Antibody Fv variants against a SnoaL-like domain-containing protein

The target is a SnoaL-like domain-containing protein: MTMTMPGPIAKYFAADRTGGEAFADCFAETAIVRDEGQVHEGRAAILRWKSGASAKYSYTSEPFAIEQDGEKTIVLSHLTGNFPGSPIDLRYAFTLEGDRIARLEIGS

The starting Fv, numbered sequentially along each chain: VH: EVQLVQSGAEVKKPGSSVKVSCKASGGSIKYLGISWVRQAPGQGLEWMGGILHFFGTANYAQKFQGRVTITADESTSTAYMELSSLRSEDTAVYYCARLLSVVPPEGGSWGQGTLVTVSS VL: NFMLTQPHSVSESPGKTVTISCTRSSGDIGNVPLYWYQQRPGSAPTTVIYRGDNRPSGVPDRFSGSIDSSSNSASLTISGLKTEDEADYYCQSFDLSTNSIVFGGGTKLTVL

All structures and effects on binding here are computed rather than measured.

The first variant changes N to Y at position L:31 and L to F at position L:96 (H: and L: mark the binder's heavy and light chains; target residues have no prefix). It is expected to reduce affinity. In the starting design, L:N31 hydrogen-bonds to the backbones of T4 and I66, while L:L96 nestles among A65, I66, E67, I74 and L76. The variant cannot be placed reliably on the target. The rings may be too bulky, but their effects cannot be separated.

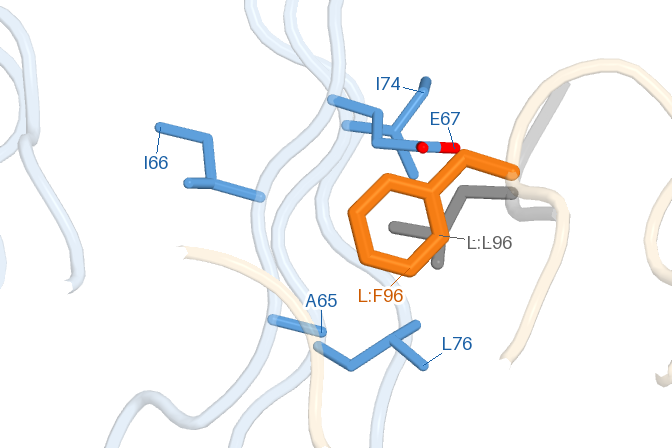
L to F at position L:96, overlaid on the earlier pose near A65, I66, E67, I74 and L76, with the old side chain gray, the new one orange and target residues blue. In every panel, a dashed line is a polar contact in that particular model; only those that persist from model to model count as bonds in the text.

D to S at position L:95, again on the starting design, is expected to enhance affinity greatly. The aspartate in CDR-L3 sits close to E67, another negative charge, whereas serine only grazes that residue. Relief of repulsion is the likely reason, and it apparently outweighs a lost contact between H:F54 and L90. This variant becomes the running best.

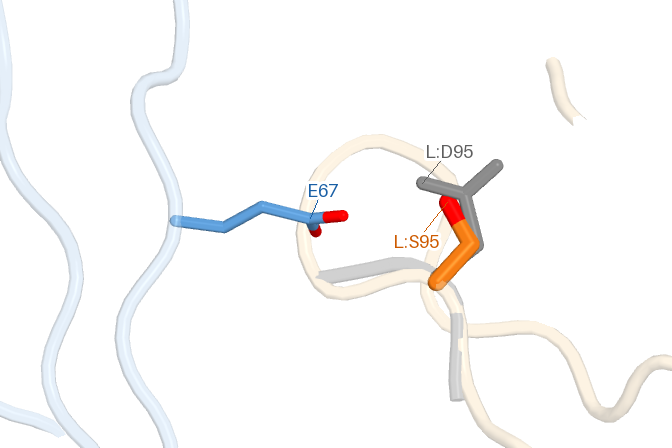
D to S at position L:95, beside E67.

Combining S to D at position L:95 with L to Y at position L:96 is computed to be strongly unfavorable. No dependable binding pose emerges. The variant restores the acid next to E67 and replaces a well-packed leucine with a large ring, and either could contribute.

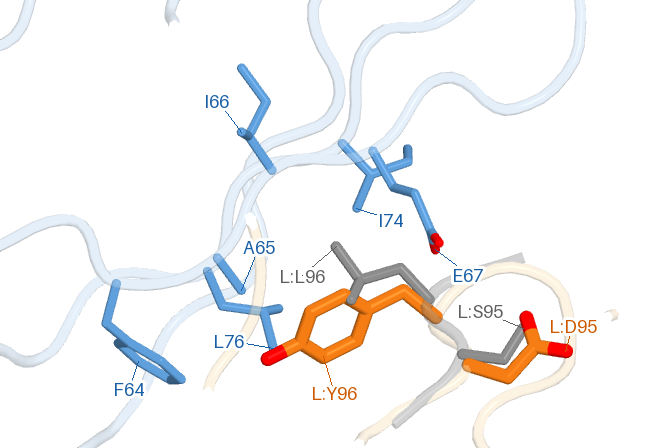
L to Y at position L:96 and S to D at position L:95, overlaid on the earlier pose near F64 to E67, I74 and L76.

With N to F at position L:31 and L to F at position L:96, affinity is expected to fall sharply. The binder's placement is uncertain, so the new contacts are unknown. Phenylalanine cannot supply the side-chain hydrogen bond that L:N31 makes to T4, and it may fit poorly where L:L96 meets I74 and L76.

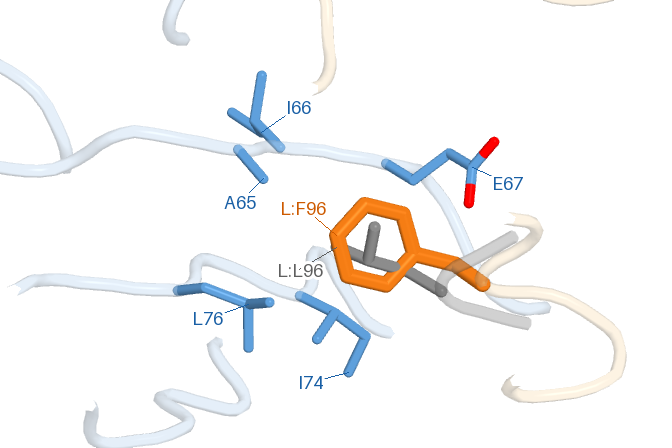
L to F at position L:96, overlaid on the earlier pose beside A65 to E67, I74 and L76.

The next variant, V to I at position H:103 with L to D at position L:96, is computed to be highly unfavorable. It too lacks a reliable pose. H:V103 only brushes H78, whereas L:L96 rests on a largely hydrophobic patch. Putting a charge on that patch seems the likelier cause, though the pair does not isolate it.

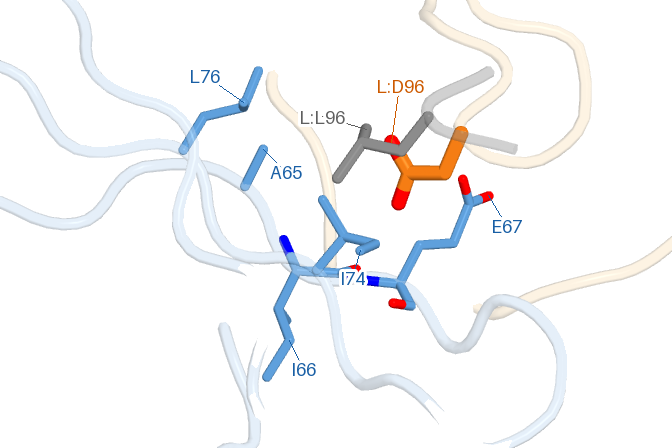
L to D at position L:96, overlaid on the earlier pose beside A65 to E67, I74 and L76.

H to N at position H:53 leaves predicted affinity about the same. The CDR-H2 histidine lies against D89 and hydrogen-bonds to it, while asparagine makes no lasting contact. New packing elsewhere may compensate, with H:Y31 reaching G85 and I88, and H:F54 reaching L90. The running best keeps histidine.

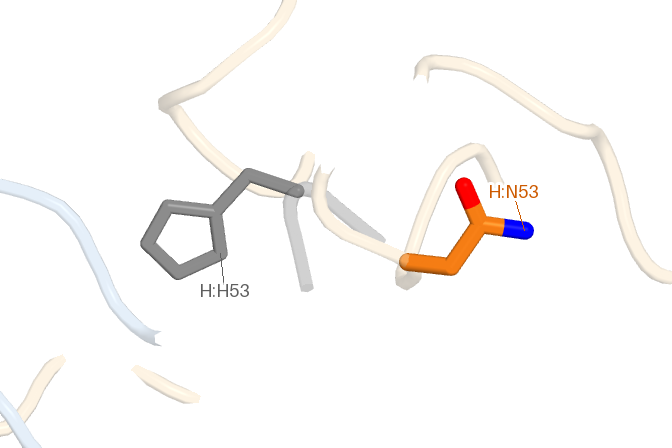
H to N at position H:53, with the earlier binder overlaid on the new pose.

Together, Y to K at position H:31 and F to Y at position H:54 are expected to enhance affinity. H:Y31 has no persistent contact in the running best, but lysine hydrogen-bonds to the backbone of G85 and P87, plausibly because its long, flexible side chain can reach the loop's carbonyls. H:Y54 keeps the phenylalanine's packing against L76 and D89 and adds R91. Both substitutions are carried forward, with their individual contributions unknown.

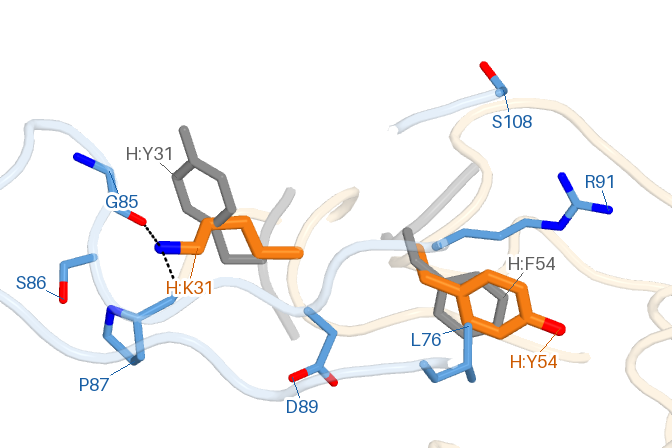
F to Y at position H:54 and Y to K at position H:31, with L76, G85 to P87, D89, R91 and S108.

R to W at position L:51 is expected to reduce affinity greatly. The CDR-L2 arginine forms a salt bridge with E62, and with tryptophan the complex has no trustworthy pose. Losing the charge pair is a probable cause, and the rigid indole may also be hard to accommodate. Arginine stays.

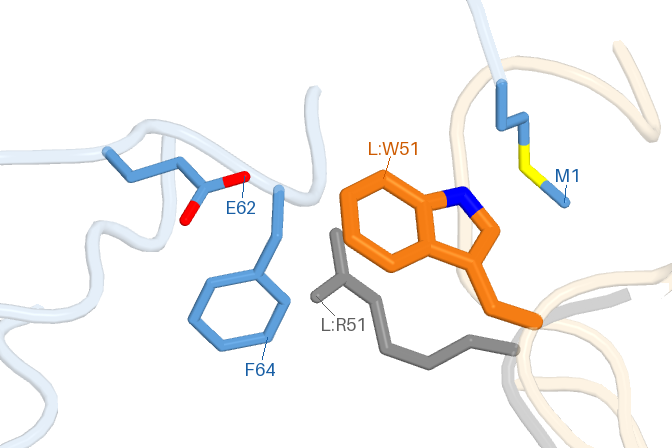
R to W at position L:51, overlaid on the earlier pose near M1, E62 and F64.

V to Y at position H:102, paired with L to I at position L:96, is computed to be favorable. Like valine, the CDR-H3 tyrosine lies against F64 and H78, and it adds a hydrogen bond to E62. Isoleucine preserves the leucine's contacts, including the backbone hydrogen bond to E67. Meanwhile H:F55 loses contact with R91, and L:F94 with A65. The bond to E62 could explain the gain, but so could a subtly better fit of isoleucine. The pair joins the running best.

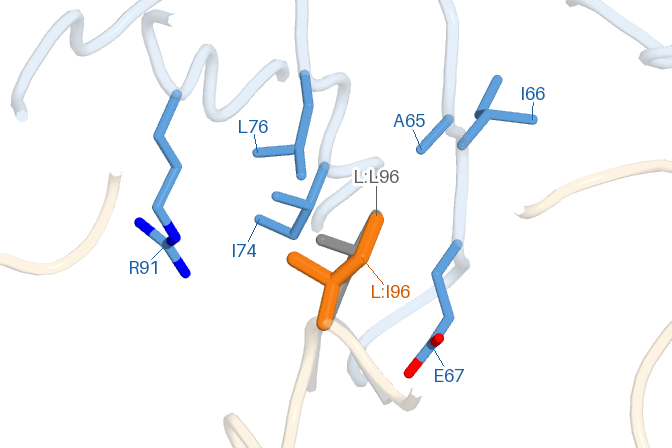
L to I at position L:96, with A65 to E67, I74, L76 and R91.

Y to R at position H:102 with V to I at position L:32 is computed to be roughly neutral. Arginine trades the hydrogen bond to E62 for a salt bridge and keeps H78, but gives up F64, so the changes may offset each other. Either residue at L:32 only skims the target. Neither substitution is kept.

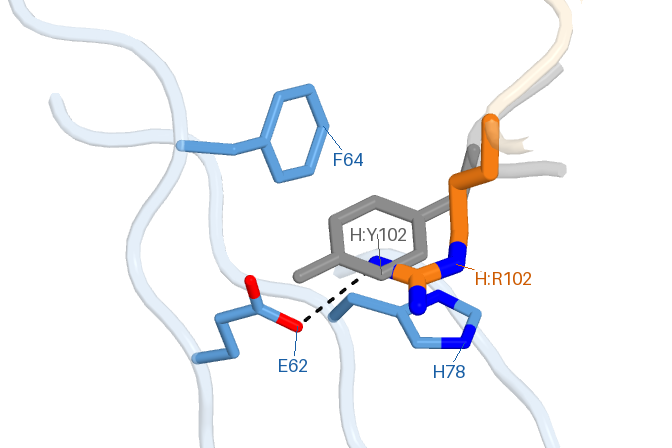
Y to R at position H:102, with E62, F64 and H78.

For F to Y at position L:94 plus S to Y at position L:95, a large reduction in affinity is expected. L:94 contacts L76 either way. In the running best L:S95 hydrogen-bonds to E67, whereas tyrosine merely leans on it. The heavy-chain contacts also rearrange: H:H53 leaves D89 for L76, H:Y54 leaves L76 for I88, and H:F55 meets L90. Added bulk in CDR-L3 may be disturbing the wider interface.

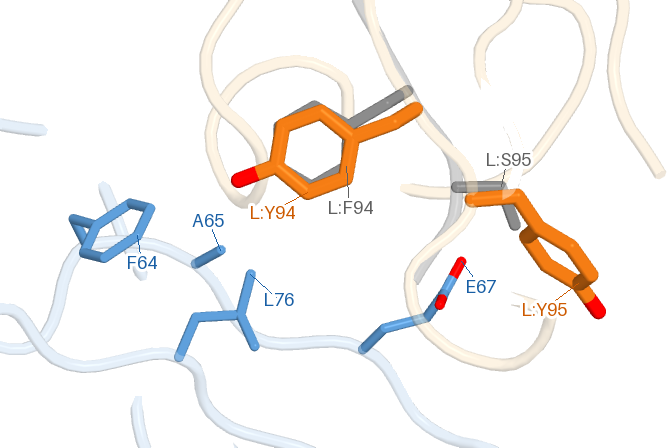
F to Y at position L:94 and S to Y at position L:95, with F64, A65, E67 and L76.

On its own, N to D at position L:31 is computed to be strongly unfavorable. The CDR-L1 asparagine bonds to the backbones of T4 and I66, but aspartate holds no stable contact. The pose shifts, and H:Y102 loses its bond to E62. Since the two side chains are similar in size, the likely problem is the exchange of a hydrogen-bond donor for a negative charge near an acidic surface.

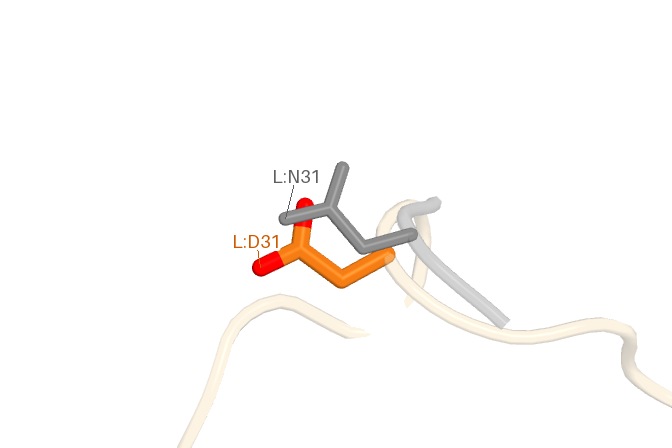
N to D at position L:31, with the earlier binder overlaid on the new pose.

A variant carrying Y to P at position H:102 and D to T at position L:28 is expected to reduce affinity. Proline gives up the tyrosine's contacts with E62 and F64 and scarcely reaches H78, and H:K31 loses its bond to P87. L:28 has no consistent target contact before or after, which points to the proline without proving it responsible.

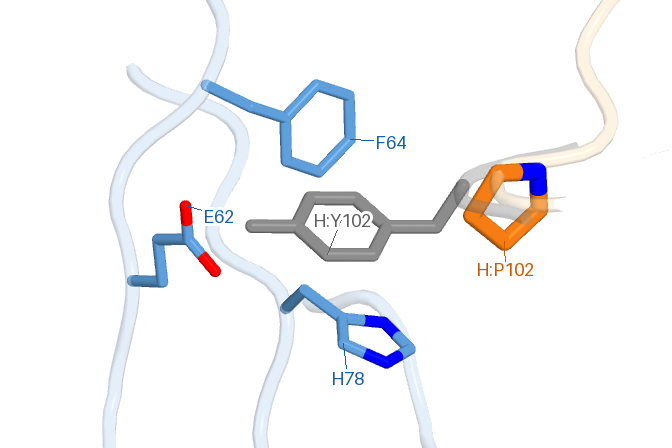
Y to P at position H:102, with E62, F64 and H78.

Changing Y to M at position H:54 and N to F at position L:31 is computed to be unfavorable. Methionine keeps L76 and picks up D89, but loses R91 and the backbone hydrogen bond to S108. L:F31 retains the backbone pairing with I66, yet rests against T4 without bonding to it. Elsewhere H:F55 regains R91, and H:K31 lets go of P87. The lost hydrogen bonds may account for the decline. Because L:F31 is accommodated here, the earlier loss of a reliable pose with it may owe more to its partner, L:F96.

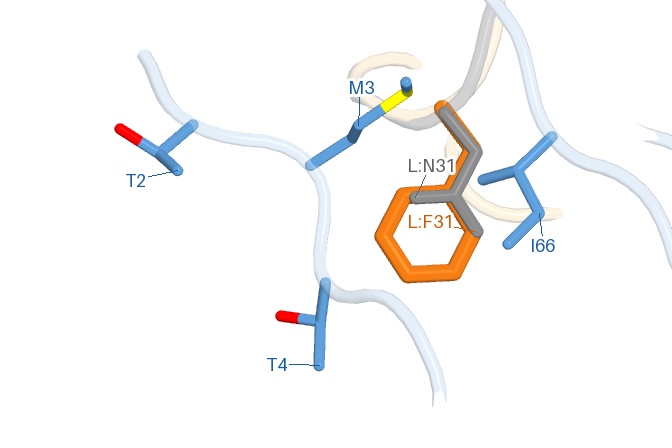
N to F at position L:31, with T2, M3, T4 and I66.

I to H at position L:96 is expected to reduce affinity sharply. Isoleucine fits against A65, I66, E67, I74 and L76, while the histidine variant cannot be positioned with confidence. This single substitution suggests that the patch prefers an aliphatic side chain to a polar ring, in line with the paired variants that put F, Y or D here.

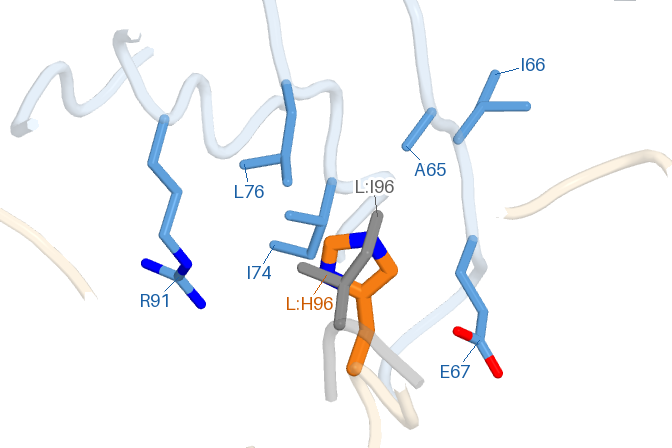
I to H at position L:96, overlaid on the earlier pose near A65 to E67, I74, L76 and R91.

The best design overall is the running best established by the ninth variant: VH: EVQLVQSGAEVKKPGSSVKVSCKASGGSIKKLGISWVRQAPGQGLEWMGGILHYFGTANYAQKFQGRVTITADESTSTAYMELSSLRSEDTAVYYCARLLSYVPPEGGSWGQGTLVTVSS VL: NFMLTQPHSVSESPGKTVTISCTRSSGDIGNVPLYWYQQRPGSAPTTVIYRGDNRPSGVPDRFSGSIDSSSNSASLTISGLKTEDEADYYCQSFSISTNSIVFGGGTKLTVL

It carries Y to K at position H:31, F to Y at position H:54, V to Y at position H:102, D to S at position L:95 and L to I at position L:96. Together these are expected to enhance affinity greatly over the start, and the interface is predicted with confidence.

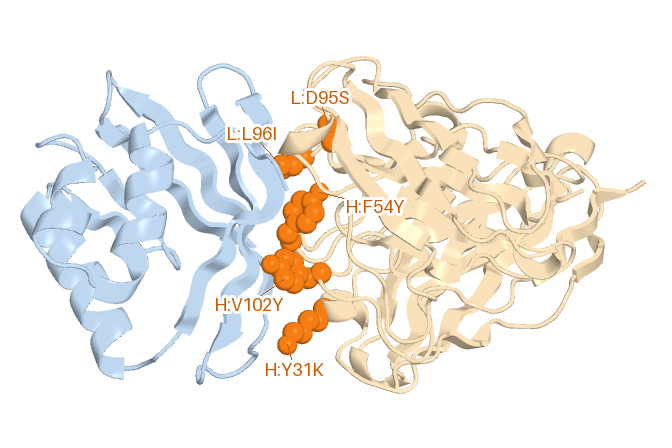
The whole final complex, with the target pale blue, the binder pale orange and side chains that differ from the start as orange spheres.

Against this target, the predictions favor a light chain that closely follows the strand from F64 to D69. That means leucine or isoleucine at L:96 for the patch around I74 and L76, asparagine at L:31 for the backbones of T4 and I66, and a small, neutral serine at L:95 beside E67. L:P33, L:F94 and L:S97 add supporting contacts. Near E62, they favor arginine at L:51 and a long hydrogen-bond donor at H:102, either tyrosine or apparently arginine, that also lies against H78. H:K31 and H:Y54 are favored as a pair, with lysine reaching the G85 to P87 loop and the ring covering L76 and R91. H:53 appears more tolerant, despite its bond to D89.

The predictions argue against aspartate at L:31 or L:95, histidine at L:96 and tryptophan at L:51. On the less direct evidence of paired substitutions, they also disfavor other rings or an acid at L:96, aromatics at L:31, tyrosines at L:94 and L:95, and proline at H:102.